# Antibody Fv design against an EthD family reductase

The site on this EthD family reductase from Alphaproteobacteria poses a problem of mixed chemistry. Methionine, phenylalanine and alanine side chains lie close to glutamine and to charged residues of both signs, so a binder has to cover nonpolar surface without stranding polar groups away from water or a partner. All structures and binding changes described here are computed predictions, not experimental observations.

Target sequence: MARMVIIYRKPADVEAFERHYFETHVPLVRKIPGFRKYEISRGPVAVLAGSPDVHLVATVYFDDFEAMKRGFASPEGQAAGADRRIYAPDDSGVQIFAFDDHAV

Starting design: VH: EVQLVQSGAEVKKPGSSVKVSCKASGYTFSTSEISWVRQAPGQGLEWMGVIIIFFDATNYAQKFQGRVTITADESTSTAYMELSSLRSEDTAVYYCARLKRQGSLYLDYWGQGTLVTVSS VL: NFMLTQPHSVSESPGKTVTISCTRSSGSINKYGVQWYQQRPGSAPTTVIYEGKKRFSGVPDRFSGSIDSSSNSASLTISGLKTEDEADYYCQSENGPPISLVFGGGTKLTVL

Backbone model:
Amino acid sequence: MARMVIIYRKPADVEAFERHYFETHVPLVRKIPGFRKYEISRGPVAVLAGSPDVHLVATVYFDDFEAMKRGFASPEGQAAGADRRIYAPDDSGVQIFAFDDHAV
Amino acid sequence: EVQLVQSGAEVKKPGSSVKVSCKASGYTFSTSEISWVRQAPGQGLEWMGVIIIFFDATNYAQKFQGRVTITADESTSTAYMELSSLRSEDTAVYYCARLKRQGSLYLDYWGQGTLVTVSS
Amino acid sequence: NFMLTQPHSVSESPGKTVTISCTRSSGSINKYGVQWYQQRPGSAPTTVIYEGKKRFSGVPDRFSGSIDSSSNSASLTISGLKTEDEADYYCQSENGPPISLVFGGGTKLTVL
Repeated sequence: MARMVIIYRKPADVEAFERHYFETHVPLVRKIPGFRKYEISRGPVAVLAGSPDVHLVATVYFDDFEAMKRGFASPEGQAAGADRRIYAPDDSGVQIFAFDDHAV
Repeated sequence: EVQLVQSGAEVKKPGSSVKVSCKASGYTFSTSEISWVRQAPGQGLEWMGVIIIFFDATNYAQKFQGRVTITADESTSTAYMELSSLRSEDTAVYYCARLKRQGSLYLDYWGQGTLVTVSS
Repeated sequence: NFMLTQPHSVSESPGKTVTISCTRSSGSINKYGVQWYQQRPGSAPTTVIYEGKKRFSGVPDRFSGSIDSSSNSASLTISGLKTEDEADYYCQSENGPPISLVFGGGTKLTVL
């Protein structure tokens, strides 16, 4: 299974971020073909080590990297990627990771 | 130290195709995006399209849809732009440039340009 | 489906200040943002301003950008003009989805 993890730092306007994210962005992500699960952090995120503030953590799961790449290359995936720039416009305010799972 | 180095000038006949290369260095190519922009002699800049390399996903300007193909080879850190069915009005300097996504879409580093001349 | 309109040319003396305008025909210029590029004769473009007012790395602080939402326009201002500033200047904005970039027609700056 592969996943994309998105970490958002605290935005300048939390209410505007939350409104846009849940009203516009979440529905767009749910249209991406091939995703298995879409989860977000509930309430405040505790940072147990490290220094950066974290407002929200999102995870989108796919069967494998091929499925994830097809999903995000689709028109729906590109629309979701474009929409992120509206509520989290600065690259310093967001980190995006893509990786395969490895059981240890 | 980011560099985009393009292939040399080309002379083509009408109806043929051209493929211009853009070799990237000084940064991580595989997670980047490359746009192509052209400039006819004495004219302005014209956006042709973009590739999101990690996803192998392309967007083309409507004017070039069906004639342009943008590709990338991660093993050589090289992007390509191919333009088919060439006409004399396709005579231009073709630029590659790295696309950045922040609050807006912008081009931060540019290649040196490749002159393509279409003449009979 | 929009246009960016720039003056064809502007000129001013060394040491003075010049402003180059860029008007977006439809859609909010503040929402979509504006970038500015400099192209000296025979050279590739270089990036000057992004996101309306942010200077690109290595760009002197005498270059500044602004957005006027009421006129749906952006401006590039160059103070303390130098002969090396003589170039073509292009604004750029975007539309989407699907994503597209659009350039203005360009402005030739002459420093007399």

Binder residues are labelled heavy or light and numbered sequentially along each chain, not by an antibody numbering scheme. In the starting CDR-H2, heavy Phe54 rests against target Lys69 and Ala98, heavy Phe55 against target Met4, Lys69 and Phe72, and heavy Ala57 against target Ala73, while heavy Asn59 hydrogen-bonds to target Gln78. In CDR-H3, heavy Gln102 meets target Asp91. Target Arg85 touches heavy Leu105, forms a salt bridge with light Glu94 and lies near the like charge of heavy Arg101. Each round makes one edit to the reference, meaning the best design so far, and is judged against it.

Round 1. The edit is heavy Leu105 to Val, in CDR-H3, and its predicted effect is negative. Leucine lies against target Arg85, whereas the shorter, beta-branched valine cannot be placed reliably. The extra reach of leucine may matter in this starting interface, though the uncertain placement leaves that open. The starting design remains the reference.

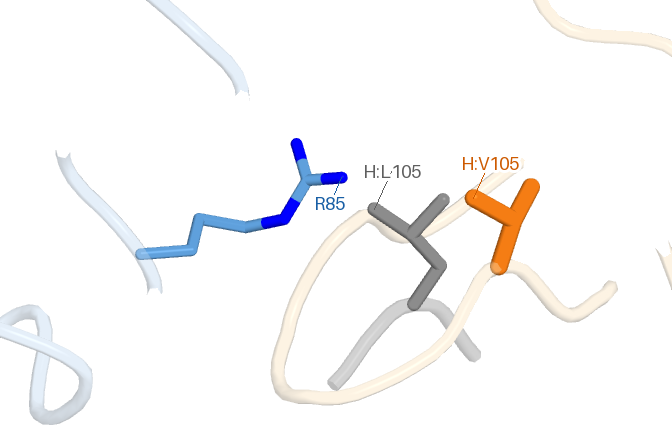
Heavy Leu105 to Val beside target Arg85, with the old side chain in gray, the new one in orange and the target in blue. Throughout, dashed lines are the polar contacts of just the one model drawn; the text follows the consensus of the predictions, so the two can differ.

Round 2. Heavy Gln102 to Trp, also in CDR-H3, is predicted to strengthen binding. Glutamine touches only target Asp91, while tryptophan spreads across target Asp90 and Asp91, and the backbone of neighboring heavy Gly103 gains a hydrogen bond to target Arg85. The broad indole ring probably covers more surface and helps seat the loop. This edit is carried forward.

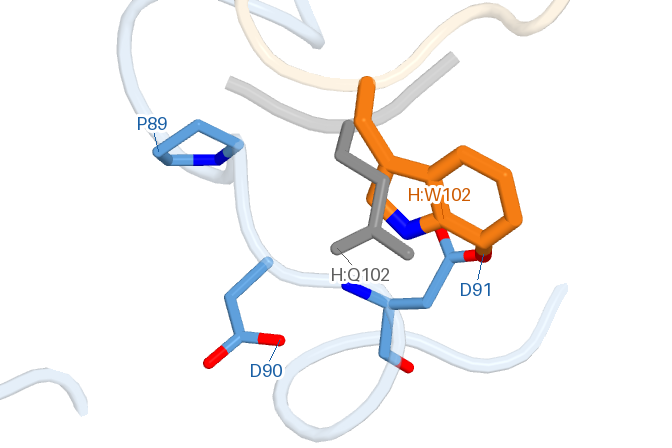
Heavy Gln102 to Trp, with target Pro89, Asp90 and Asp91.

Round 3. For light Gly33 to Gln, in CDR-L1, the predicted effect is positive. Neither residue holds a lasting contact with the target at this stage, and the differences appear elsewhere. Heavy Trp102 leaves target Asp91 for target Met4 and Phe72, while light Glu94 loses its salt bridge to target Arg85. The benefit may therefore be indirect, with the indole finding nonpolar partners that suit it well enough to outweigh the lost charge pair. The edit joins the reference.

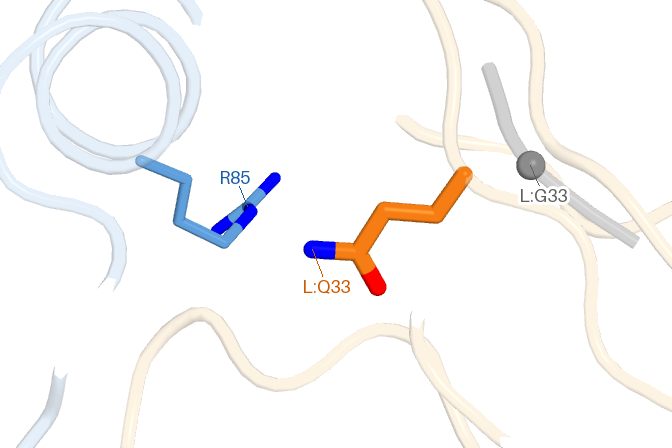
Light Gly33 to Gln, shown with target Arg85.

Round 4. Changing heavy Ile52 to Gln, in CDR-H2, is predicted to strengthen binding. Isoleucine has no consistent partner on the target, but glutamine hydrogen-bonds to Gln78 in a target helix. Amides can both donate and accept hydrogen bonds, so the two side chains are well matched, and this new bond is the likely source of the gain. The edit is kept.

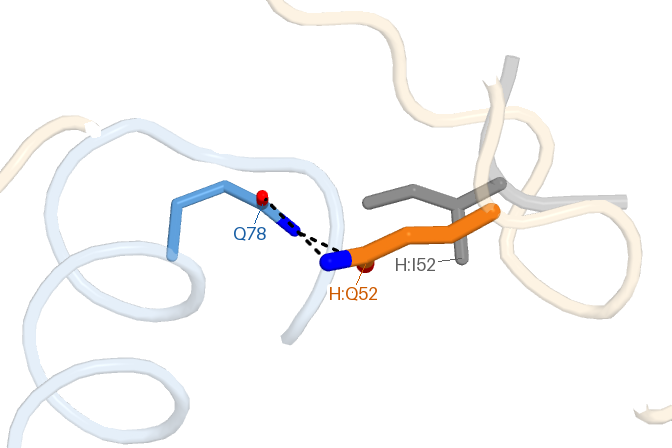
Heavy Ile52 to Gln next to target Gln78.

Round 5. Heavy Phe54 to Glu, in CDR-H2, has a strongly negative predicted effect. In the reference, the ring lies against target Phe65, Lys69 and Ala98, while glutamate finds no well-defined position. A nearby lysine might seem to invite an acid, but this patch appears to act mainly as a nonpolar surface, where a carboxylate would shed water for little return. Phenylalanine stays.

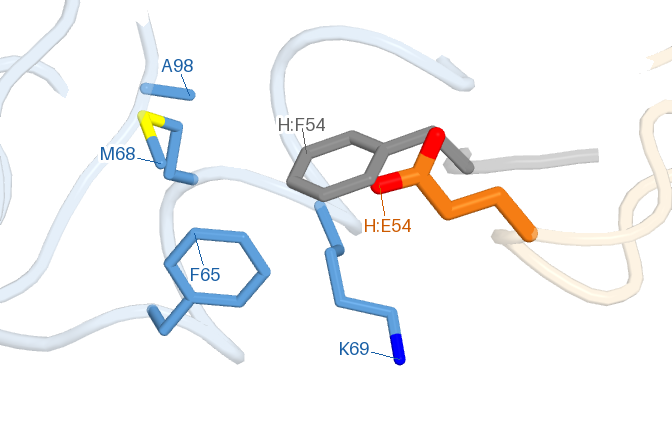
Heavy Phe54 to Glu among target Phe65, Met68, Lys69 and Ala98.

Round 6. With heavy Arg101 to Ser, in CDR-H3, the predicted effect is positive. Neither side chain engages the target consistently, yet CDR-L2 gains contacts: light Glu51 settles against target Asp90, and light Lys54 hydrogen-bonds to target Ser92. Removing a bulky cation, which in the starting design lies near target Arg85, may allow a closer approach, although size and charge cannot be separated here. Serine becomes part of the reference.

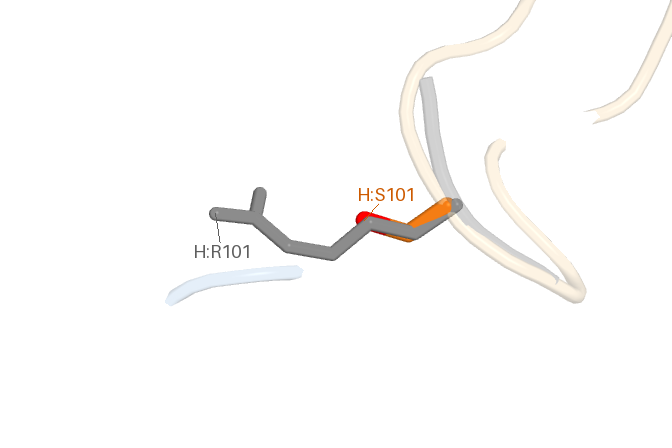
Heavy Arg101 to Ser, with no target residue near enough to be drawn.

Round 7. Heavy Gln52 to Arg is predicted to weaken binding greatly. The hydrogen bond to target Gln78 gives way to a glancing contact. Heavy Asn59 bonds to that glutamine instead, heavy Phe54 reaches target Met68, and light Pro97 reaches target Ala79. However, hydrogen bonds that the reference now makes, from heavy Ser104 to target Asp91 and from light Gln33 to the backbone of target Pro89, disappear, as does the contact of light Glu51 with target Asp90. The longer, charged side chain seems to shift the binder at the expense of this target loop. The reference keeps glutamine.

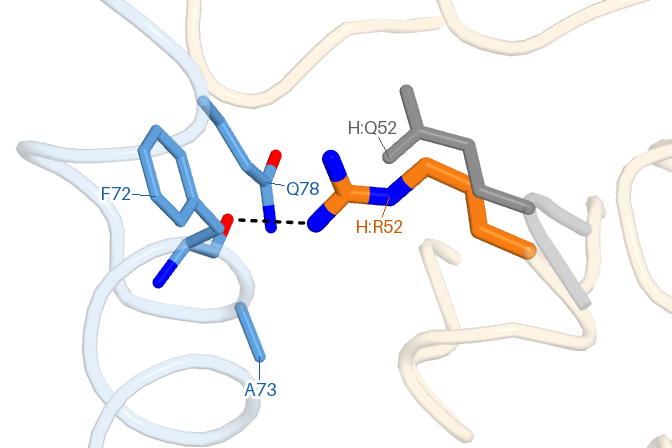
Heavy Gln52 to Arg, with target Phe72, Ala73 and Gln78.

Round 8. Reverting heavy Trp102 to Gln has a large negative predicted effect. By now the indole sits against target Met4, Phe72 and Ile96, a hydrophobic cluster drawn from strand and helix residues. Glutamine only grazes target Arg84 and Arg85. Light Lys54 gains a salt bridge to target Asp91, but heavy Ser104, light Gln33 and light Glu51 lose the same loop contacts as in round 7. Tryptophan appears to be an anchor on which those contacts depend, and it is retained.

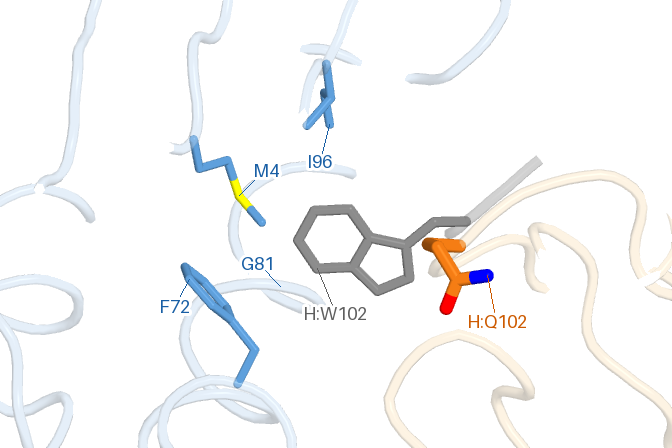
Heavy Trp102 to Gln amid target Met4, Phe72, Gly81 and Ile96.

Round 9. Heavy Leu105 to Val, made this time on the current reference, leaves predicted binding about the same. Valine now lies against target Arg85, as leucine does. Light Pro97 gains contact with target Ala79, while light Glu51 and Lys54 let go of target Asp90 and Ser92, respectively. The contrast with round 1 suggests that an interface better anchored elsewhere can tolerate the shorter side chain. With no advantage to valine, leucine stays.

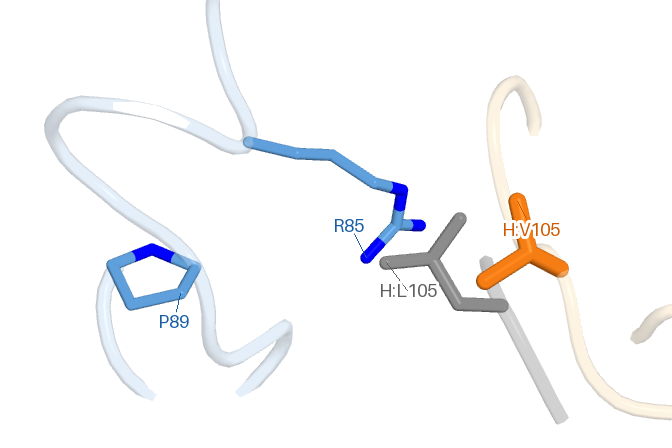
Heavy Leu105 to Val beside target Arg85 and Pro89.

Round 10. The edit heavy Ser104 to Tyr, in CDR-H3, is predicted to weaken binding. Serine hydrogen-bonds to target Asp91, whereas tyrosine merely leans on it, and the light chain contacts from Glu51 to target Asp90 and Lys54 to target Ser92 are lost. Both side chains carry a hydroxyl, but tyrosine probably holds it too far out, offering the carboxylate a ring instead of a donor. The edit is dropped.

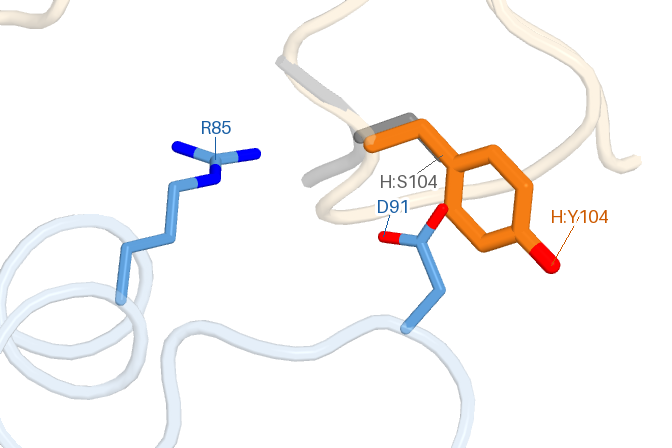
Heavy Ser104 to Tyr, with target Arg85 and Asp91.

Round 11. For heavy Phe55 to Tyr, in CDR-H2, the predicted effect is strongly negative. Phenylalanine fits against target Met4, Lys69 and Phe72. Tyrosine keeps target Phe72 but exchanges the others for target Ala73, and light Glu51 parts from target Asp90. Since the only addition is a hydroxyl, the likely explanation is a snug, nonpolar space with neither room nor a partner for it. The reference is unchanged.

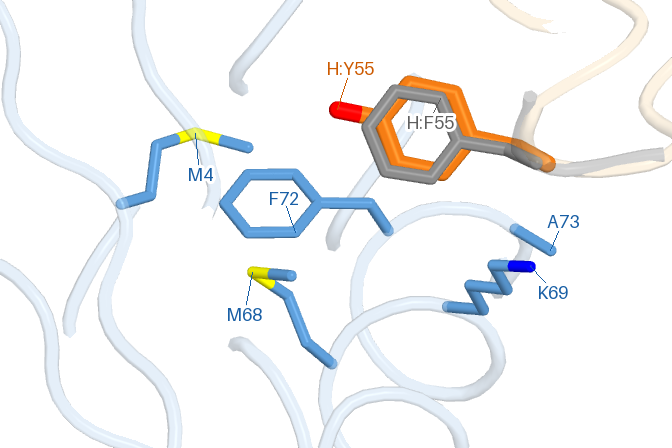
Heavy Phe55 to Tyr among target Met4, Met68, Lys69, Phe72 and Ala73.

Round 12. Heavy Gln52 to Ser is predicted to weaken binding. The hydrogen bond to target Gln78 disappears, and no other contact changes. Serine is polar but presumably too short to span the gap. Together with isoleucine and arginine, it suggests that this position needs a hydrogen-bonding group at about the reach of glutamine, which is kept.

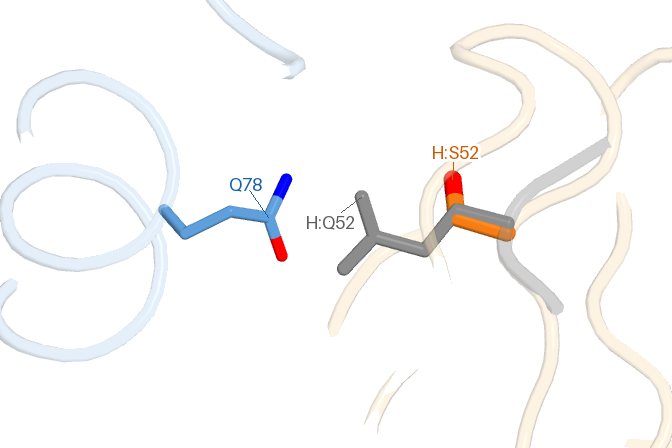
Heavy Gln52 to Ser, shown with target Gln78.

Round 13. Changing light Pro97 to Leu, in CDR-L3, has an essentially neutral predicted effect. Proline just brushes target Ala82, while leucine makes fuller contact with target Ala79 and Ala82. The contacts do not explain why this added nonpolar coverage brings no benefit. Proline remains in the reference.

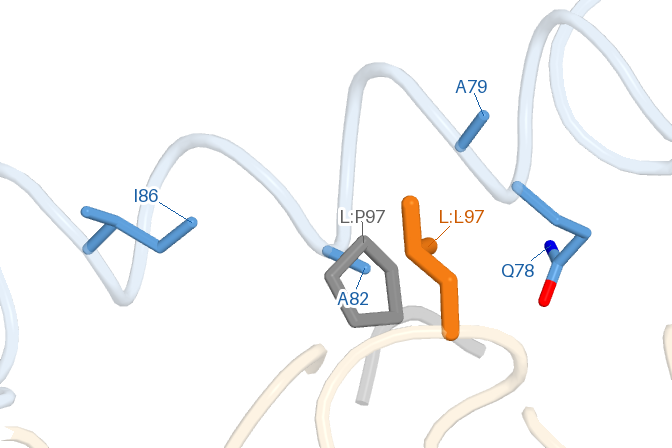
Light Pro97 to Leu, with target Gln78, Ala79, Ala82 and Ile86.

Round 14. Heavy Ala57 to Val, in CDR-H2, makes no clear difference to predicted binding. Valine preserves the contact with target Ala73 and also reaches target Gln78. There seems to be room for the extra methyl groups, but placing them against a polar residue probably earns little. The edit is not carried forward.

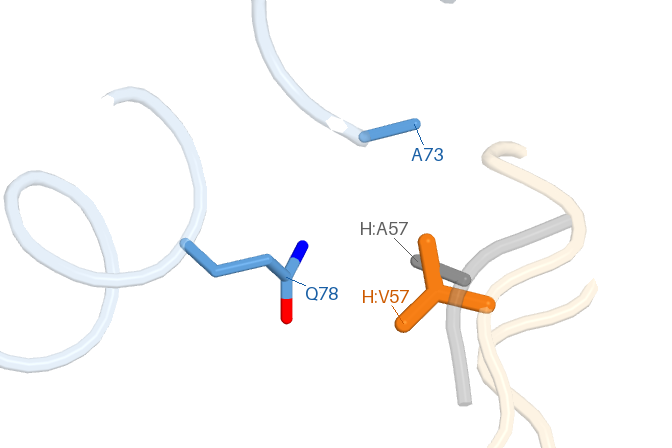
Heavy Ala57 to Val next to target Ala73 and Gln78.

Round 15. Heavy Trp102 to Arg is predicted to weaken binding sharply. The close fit against target Met4, Phe72 and Ile96 is replaced by faint contacts with target Phe72, Gly77, Gly81, Arg84 and Asp91. Heavy Gln52 and light Gln33 lose their hydrogen bonds to the target, and light Glu51 comes away from target Asp90. Read alongside round 8, this suggests that the cluster needs a broad hydrophobic face, which neither an amide nor a long cation supplies. Tryptophan stays.

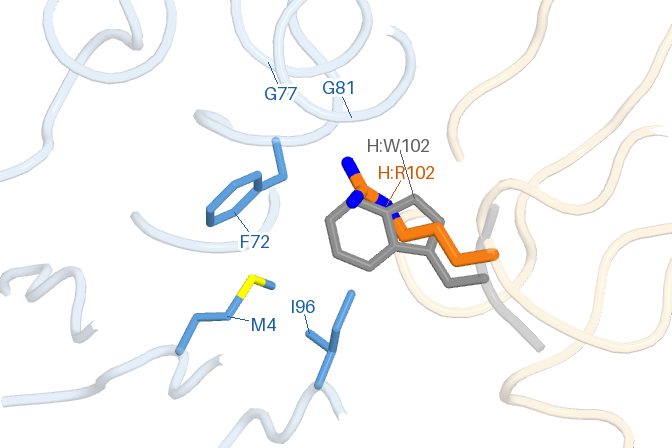
Heavy Trp102 to Arg amid target Met4, Phe72, Gly77, Gly81 and Ile96.

Round 16. The predicted effect of heavy Gly103 to Asp, in CDR-H3, is large and negative. The backbone hydrogen bond to target Arg85 survives, but the new carboxylate forms no salt bridge with it. Meanwhile light Gln33 loses its bond to the backbone of target Pro89, and light Glu51 loses both its contact with target Asp90 and its bond to the backbone of target Asp91. Aspartate may disturb a loop shape that glycine allows, or bring unwelcome charge toward the acidic target loop. Glycine is retained.

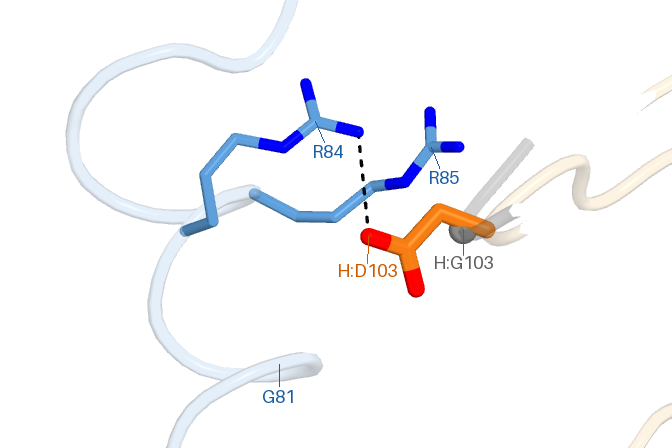
Heavy Gly103 to Asp, with target Gly81, Arg84 and Arg85.

The best design overall is the reference established in round 6. It combines heavy Ile52 to Gln, heavy Arg101 to Ser, heavy Gln102 to Trp and light Gly33 to Gln. It is predicted to bind far more strongly than the starting design, and its interface is modelled with confidence.

Final design: VH: EVQLVQSGAEVKKPGSSVKVSCKASGYTFSTSEISWVRQAPGQGLEWMGVIQIFFDATNYAQKFQGRVTITADESTSTAYMELSSLRSEDTAVYYCARLKSWGSLYLDYWGQGTLVTVSS VL: NFMLTQPHSVSESPGKTVTISCTRSSGSINKYQVQWYQQRPGSAPTTVIYEGKKRFSGVPDRFSGSIDSSSNSASLTISGLKTEDEADYYCQSENGPPISLVFGGGTKLTVL

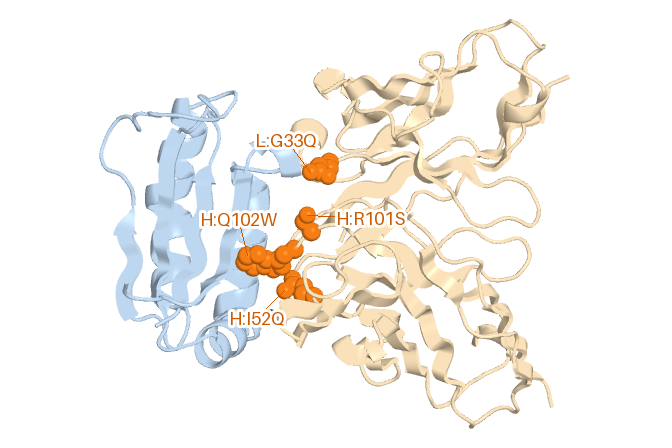
The whole final complex, with the target in pale blue, the binder in pale orange and the side chains that differ from the start as orange spheres.

For this target, the predictions favor an aromatic core with precisely placed polar contacts around it. Heavy Trp102 covers target Met4, Phe72 and Ile96, heavy Phe55 shares part of that surface, and heavy Phe54 extends the coverage over target Phe65, Lys69 and Ala98. Every polar or charged replacement tried for these rings carries a large predicted cost, even the addition of a single hydroxyl.

Around the core, the predictions favor glutamine at heavy 52 to reach target Gln78, glycine at heavy 103 with its backbone bonded to target Arg85, and a small donor at heavy 104 for target Asp91. Serine is preferred to arginine at heavy 101, apparently for indirect reasons. Light Gln33, Glu51 and Lys54 engage the stretch from target Pro89 to Ser92, although light Glu51 sits near the like charges of target Asp90 and Asp91, and some of these light chain contacts are lost in round 9 without a clear penalty. Heavy 57, light 97 and, in the improved interface, heavy 105 accept the nonpolar swaps tried but gain nothing from them. The predictions argue against putting polar groups into the aromatic core, enlarging side chains that already make a hydrogen bond, and adding a charge simply because the target has an opposite one nearby.